The target is the DNA gyrase inhibitory protein of Gammaproteobacteria, possibly just one domain of it: MNYEIKQEEKRTVAGFHLVGPWEQTVKKGFEQLMMWVDSKNIVPKEWVAVYYDNPDETPAEKLRCDTVVTVPGYFTLPENSEGVILTEITGGQYAVAGSSCSR

Our starting binder is a nanobody, numbered sequentially along its chain rather than by an antibody scheme: QVQLQESGGGLVQAGGSLRLSCAASGRTYLIIYMGWFRQAPGKEREFVAAINWFSGSTNYADSVKGRFTISRDNAKNTVYLQMNSLKPEDTAVYYCAAEGGIVLGGRLVYWGQGTQVTVSS

In silico complex, binder last:
């Protein structure tokens, strides 16, 4: 077993929600995010992907993810932030589904 | 699922150099950051260096700044740690690590098996 689950701290994030095969959408999402943060002079502290589905149980075209950066809790979206989501990551601990290895 | 395989460790004299490699395989789209940690006998594992998989931004522990360089080969899904001006204090097992995204309430961290680096005085 060569992975572990790390507790996530609660924090505010901004970025893009994407649907489709993660092999394509994660890269596209971070590319969009880089363009947006540069255009708005945002200096990101942390870059995050959030995965909402089990890829072993969900068809690739329906997989959901977010590509986001952490922002201060007081952050509001600048003008011309079309399609940008502003949301919160909440902490928790969860084992990764789909692995036959324990620990 | 992501598997990490380190290579490049060994025995080297103080002042020498080594280059560590870490090849990632499996669902490599899950990787956001890759980096290196090390653990010397009787000590806690400590951060060495990391690189953001997408932006290319790097971060280093103070103890290795100016001597170690982390880099990435996008075509090979591999990160490298170039270690120059090695000191006996750098002796440790070096672990490749990959930080993935957040899944259902948690963040995944993947570890390699480690590669021994021994710096003789």
């Amino acid at each position: 077993m060569n992975y572990e689950i790390k507790q996530e701290e609660k924090r505010t994030v901004a970025g893009f929600h994407l649907v489709g095969p993660w092999e394509q959408t994660v890269k596209k999402g971070f590319e969009q995010l880089m363009m947006w943060v540069d255009s708005k002079n945002i200096v990101p502290k942390e870059w995050v992907a959030v995965y909402y589905d089990n890829p072993d149980e969900t068809p690739a075209e329906k997989l959901r993810c977010d590509t986001v950066v952490t922002v201060p809790g007081y952050f509001t979206l600048p003008e011309n932030s079309e399609g940008v989501i502003l949301t919160e990551i909440t902490g928790g601990q969860y084992a990764v589904a789909g692995s036959s290895c324990s620990r | 699922q992501v598997q990490l395989q380190e290579s490049g460790g060994g025995l080297v004299q103080a002042g020498g150099s080594l280059r560590l490699s870490c090849a990632a395989s499996g669902r490599t789209y899950l990787i956001i950051y890759m980096g290196w940690f090390r653990q010397a006998p009787g000590k806690e594992r400590e951060f060495v260096a990391a690189i953001n998989w997408f932006s290319g931004s790097t971060n280093y522990a103070d103890s290795v700044k100016g001597r170690f360089t982390i880099s990435r080969d996008n075509a090979k899904n591999t990160v490298y740690l170039q270690m120059n001006s090695l000191k006996p204090e750098d002796t440790a097992v070096y672990y490749c690590a990959a930080e993935g995204g957040i899944v259902l309430g948690g963040r995944l961290v993947y570890w390699g098996q480690g590669t021994q680096v021994t710096v003789s005085s």

The site spans a helical face, with the target's W22, V26 and F30, and neighboring strand residues from W47 to Y51. The nanobody's CDR1 and CDR2 cover the helical side, while CDR3 follows the strand toward the target's acidic E8 and E46.

Every structure and binding outcome here comes from computation, and none from measurement. Edits always name binder residues. Each mutant is built on the incumbent, our best design so far, and replaces it only by beating it.

We begin with Y29L/L108W/V109L. In CDR1, Y29 rests on the target's W22 and E23; in CDR3, L108 and V109 lie along the target's N-terminal stretch. The predicted effect is negative. No reliable pose emerges, so we cannot tell which edit is responsible.

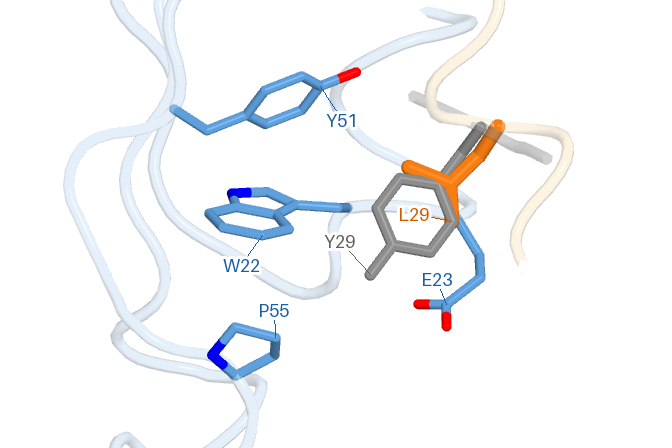
Y29L beside the target's W22, E23 and Y51, with the old side chain gray, the new one orange and target residues blue. These views use one predicted model apiece and draw its polar contacts as dashes; the text counts only contacts that most of the models share.

Next comes N52M/L104W/R107E. N52, in CDR2, grazes the target's W47, L104 leans on its Y94, and R107 forms salt bridges with its E8 and E46. The mutant is predicted to be neutral, so the incumbent stays. M52 now packs against target F30 and W47, while W104 makes little contact and E107 faces the like-charged E8. Better packing may offset the lost salt bridges.

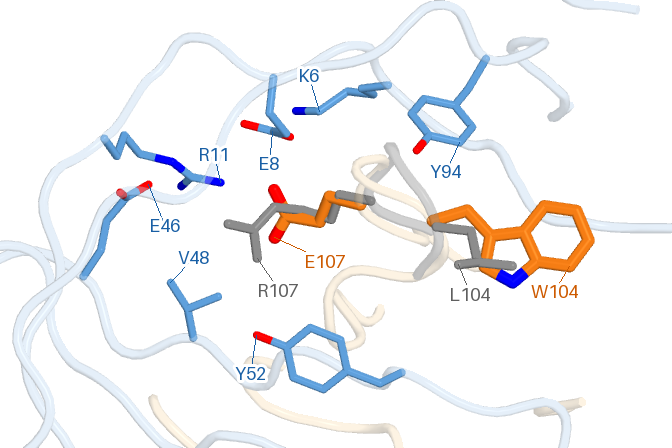
R107E and L104W near the target's E8, R11, E46 and Y94.

In Y33F/G101A/R107M, we remove those salt bridges another way, along with the hydroxyl of Y33, which bonds to the backbone of target W47. G101 just brushes target A49 and Y51. This is predicted to impair binding. The pose is uncertain, but since charge reversal at 107 was tolerated, lost charge alone seems an unlikely cause.

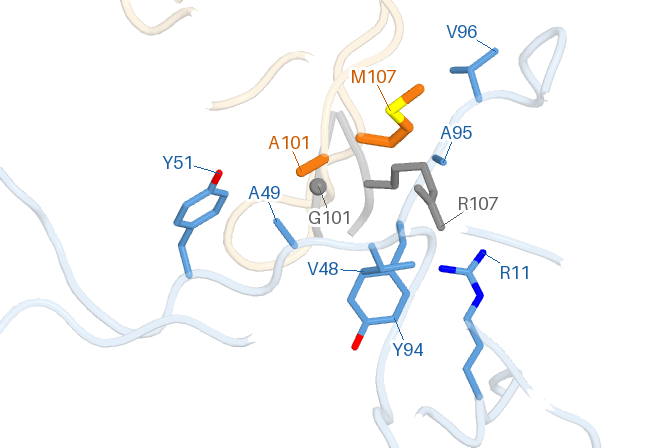
R107M and G101A around the target's R11, A49, Y51 and Y94.

Now take Y29F/I102L. Y29 sits on target W22 and E23, while I102 packs against target E8, V48 and I89 and pairs its backbone with A49 and Y51. The pair is computed to be unfavorable, with no dependable pose. Beta-branched residues suit strands, so leucine may support that pairing less well.

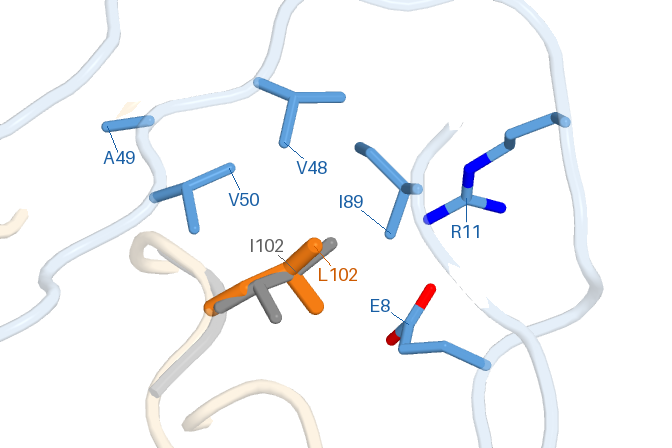
I102L among the target's E8, V48, A49 and I89.

Y29N/V109M replaces the ring on target W22 and the valine lying against target E4 and K6. It is predicted to diminish binding. Again the complex cannot be placed with confidence; plausibly, a small polar asparagine covers tryptophan poorly.

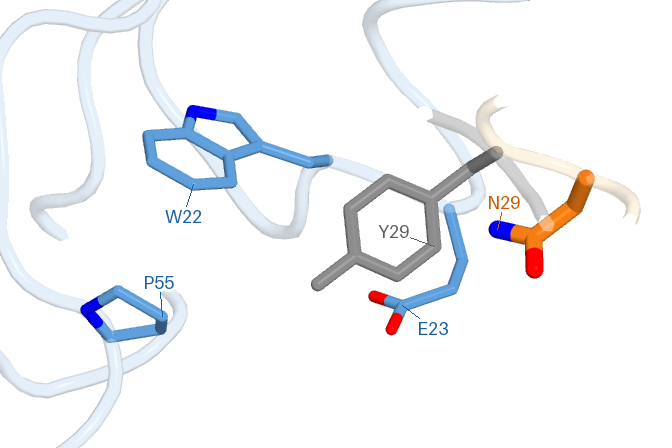
Y29N next to the target's W22, E23 and P55.

With L30F/S55V/G106E we edit all three loops. L30 packs on target Y51, S55 skims target M34, and G106 lies loosely by target I5, K6 and E8. The predicted effect is positive, and this becomes the incumbent. The binder's F30 reaches both W22 and Y51, V55 packs against M34 and W47, and E106 hardly engages. Added hydrophobic contact is the likely benefit, although the pose also shifts, bringing binder L104 against target Y51, Y52 and D53.

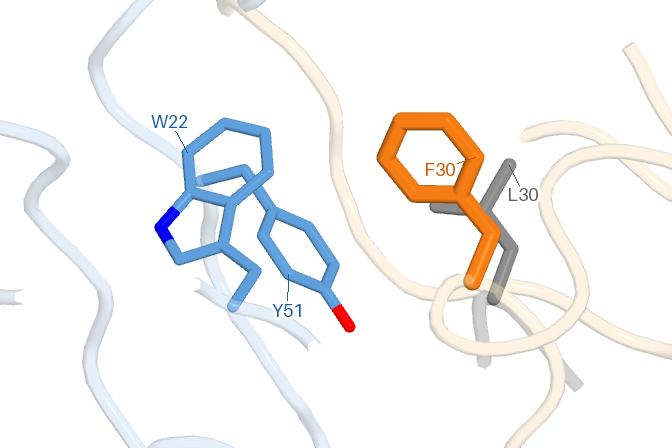
L30F with the target's W22 and Y51.

On that background we try I32T/Y33K. I32 contacts target F30 and A49, and Y33 both packs on target W47 and bonds to its backbone. The outcome is predicted to be neutral, and we keep the incumbent. T32 only grazes A49 and K33 has no stable partner. CDR3 meanwhile gains contacts with target I5, K6 and E8, which may compensate.

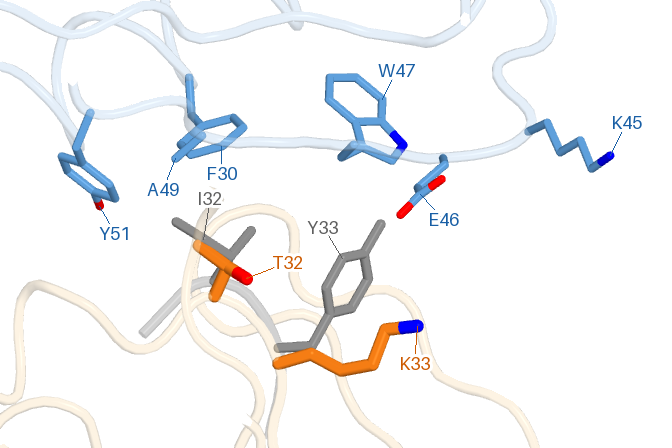
I32T and Y33K near the target's F30, E46, W47 and A49.

Y29N/Y33P/F54L removes the aromatic rings that touch, respectively, the target's W22, its W47, and its V26, K27 and F30. This is predicted to be strongly deleterious. No trustworthy pose remains; the likely costs are lost packing and a proline constraining the backbone.

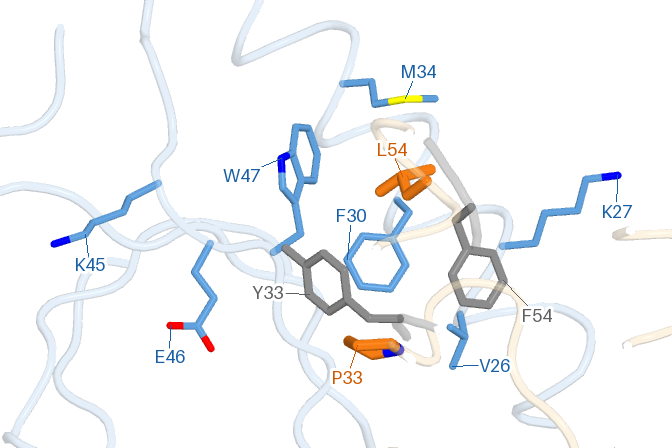
F54L and Y33P beside the target's V26, K27, F30 and W47.

Consider I32L/G101E, where I32 rests on target F30 and A49, and G101 lies lightly against A49 and Y51. The mutant is predicted to impair binding. L32 adds target V48 and E101 packs on Y51, though binder L104 leaves target D53. These contacts do not clearly explain the loss, but both mutants that put a side chain at 101 fare worse, hinting at limited room.

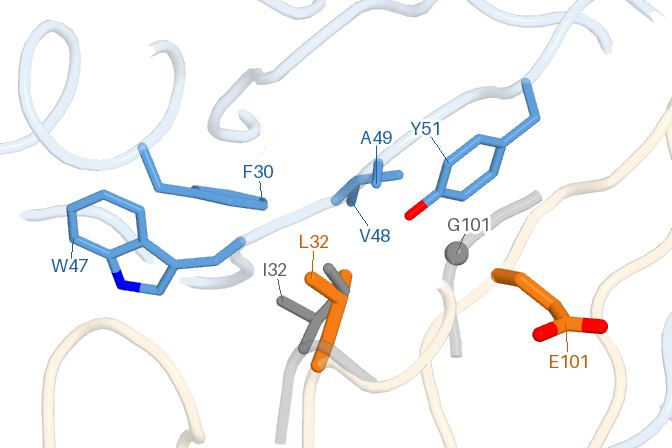
I32L and G101E among the target's F30, V48, A49 and Y51.

Then comes Y29F/V103I/L104G. Y29 covers target W22 and E23, V103 scarcely reaches target Y51, and L104 bonds to the Y51 backbone while packing on target Y52 and D53. The combination is computed to be favorable, and we carry it forward. F29 keeps the packing but loses a backbone hydrogen bond to Y51, I103 packs on Y51, and G104 largely lets go. Glycine may free the loop to seat the isoleucine. Since Y29F appears in this gain too, suspicion for the earlier Y29F/I102L loss falls on I102L.

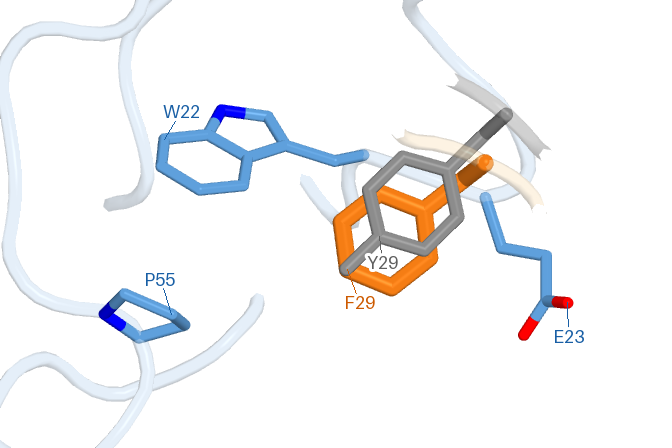
Y29F against the target's W22, E23 and P55.

In F54N/I102V we shrink F54, which lies on target K27 and F30, and I102, which packs on target V48 and G92. Binding is predicted to diminish sharply. N54 retains only F30, and V102 keeps its backbone pairing but packs against target E8 and V50 instead. Both positions probably need their original hydrophobic bulk and shape.

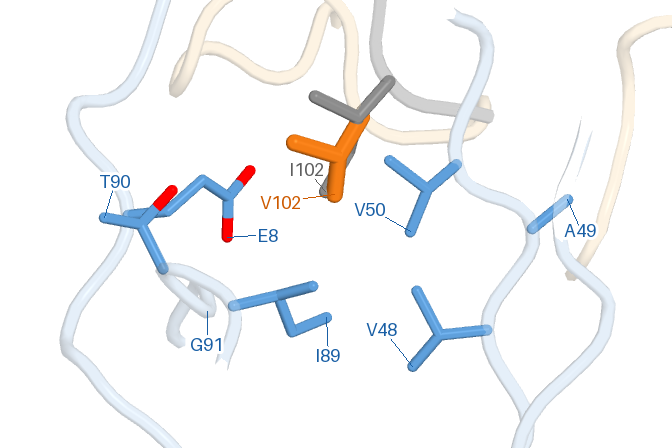
I102V amid the target's E8, V48, A49 and V50.

F29Y/I32P restores the hydroxyl to the ring on target W22 and E23, and replaces the isoleucine touching target F30, W47 and A49. The predicted effect is strongly negative. Y29 packs as before and regains its backbone bond, whereas P32 makes only glancing contact. Proline is the likelier culprit: it lacks a backbone NH and may distort CDR1.

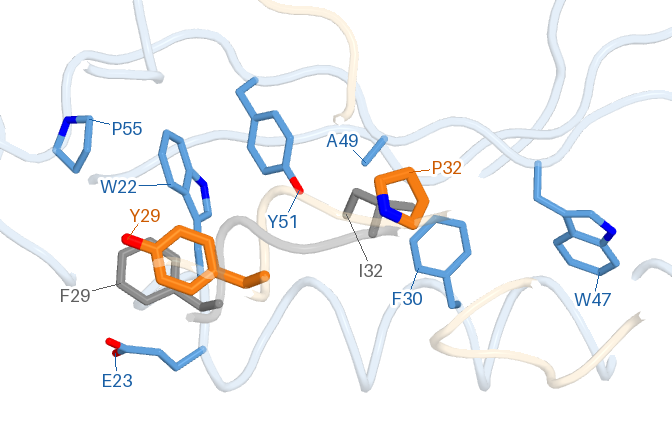
F29Y and I32P near the target's W22, E23, F30, W47 and A49.

E99Y/E106K changes two CDR3 glutamates. E99 sits close to the target's E46, and E106 has no consistent partner. This is predicted to boost binding greatly, giving us a new incumbent. Y99 makes no lasting contact and K106 only brushes target Q93, so relief of charge repulsion is the probable explanation. In the shifted pose, binder G100 pairs with the target's A49 backbone, F29 reaches target V26, and R107 regains its salt bridge to E8.

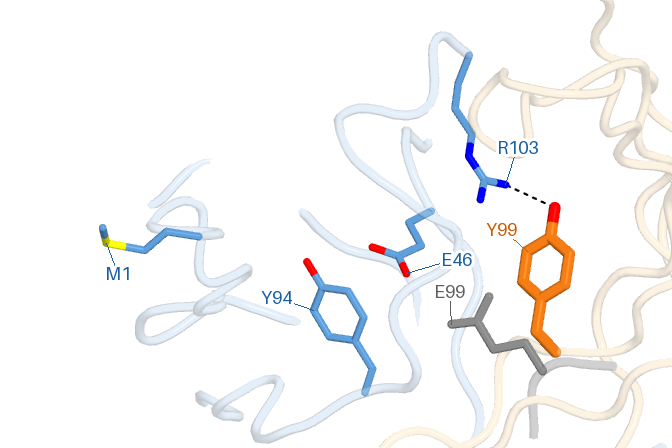
E99Y near the target's E46, Y94 and R103.

We return to CDR1 with F29Y/F30I/Y33T. F29 packs on target W22, E23 and V26, binder F30 on W22 and Y51, and Y33 on W47. The set is computed to be highly unfavorable. Positions 29 and 30 both lose steady contact, and T33 barely reaches W47. Because tyrosine at 29 packs well in earlier designs, the smaller residues at 30 and 33 are the stronger suspects.

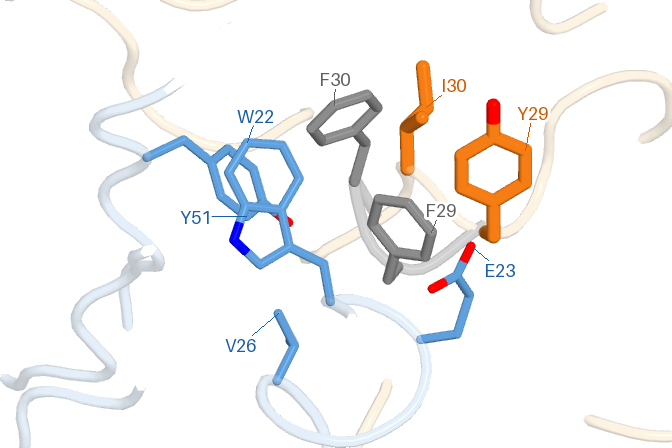
F29Y and F30I by the target's W22, E23, V26 and Y51.

F29L/R107K/L108Y alters that same ring at 29, the arginine bridging target E8 and E46, and the leucine now resting on target Y51. It is predicted to impair binding severely. K107 preserves the salt bridges, but L29 holds only W22, Y108 moves to target Y3 and A95, and binder R27 loses target P55 and D56. A loosened CDR1 may be the main cost.

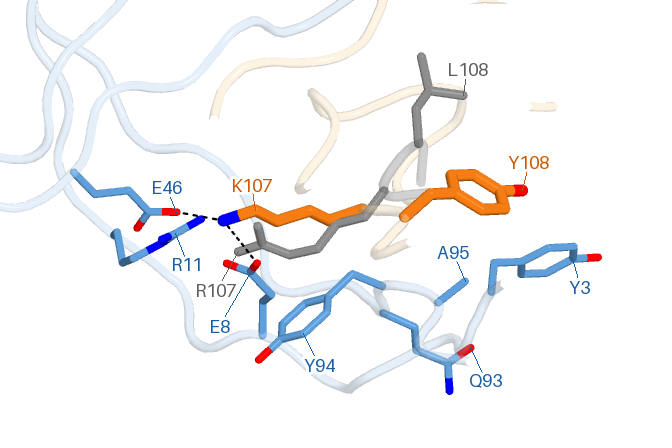
R107K and L108Y around the target's Y3, E8, E46, Y94 and A95.

In Y99R/G100L/G105S, Y99 starts without a steady partner, G100 bonds to the target's A49 backbone, and G105 skims target G91 to Q93. These edits are predicted to be markedly deleterious. R99 bridges to target E46 but also approaches the like-charged R11, L100 loses the backbone bond, and S105 finds no stable contact. The strand pairing may depend on glycine's small size at 100.

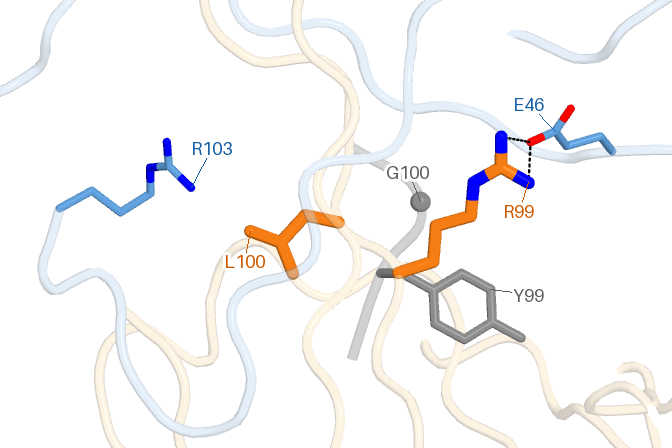
Y99R and G100L near the target's E46 and R103.

The best design overall is therefore the E99Y/E106K mutant. Relative to the start it carries Y29F/L30F/S55V/E99Y/V103I/L104G/G106K, and it is predicted to bind far better, with a confidently modelled interface.

Its sequence is: QVQLQESGGGLVQAGGSLRLSCAASGRTFFIIYMGWFRQAPGKEREFVAAINWFVGSTNYADSVKGRFTISRDNAKNTVYLQMNSLKPEDTAVYYCAAYGGIIGGKRLVYWGQGTQVTVSS

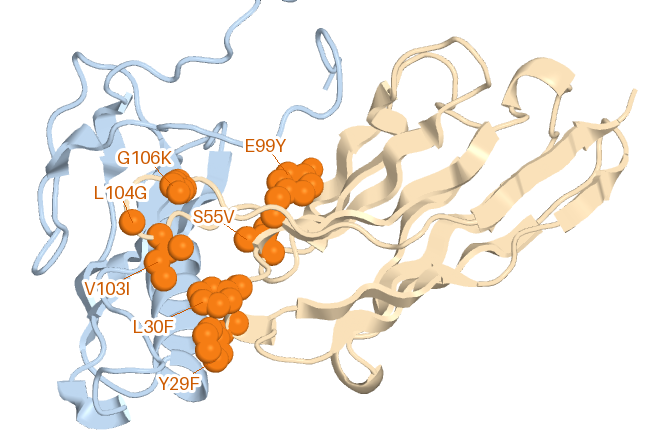
The final complex, with the target pale blue, the binder pale orange and side chains that differ from the start as orange spheres.

So what does this target want? Our edits come in groups, so each preference is an inference. On the helical side, the predictions favor aromatic rings at binder positions 29, 30 and 54, covering the target's W22, V26, F30 and Y51, with valine at 55 against M34 and W47. I32 and Y33 complete that patch, though one polar replacement of the pair is tolerated.

Along the strand, they favor glycines at 100 and 101, isoleucine at 102 with its backbone paired to target A49 and Y51, and I103 and L108 on Y51, alongside glycine at 104. R107 complements the target's E8 and E46, but its charge appears negotiable.

The predictions argue against prolines at 32 and 33, nonaromatic residues at 29 and 54, and even conservative swaps at 102. They also favor clearing the glutamates from 99 and 106, the step with the largest computed gain, even though neither replacement makes a firm contact of its own.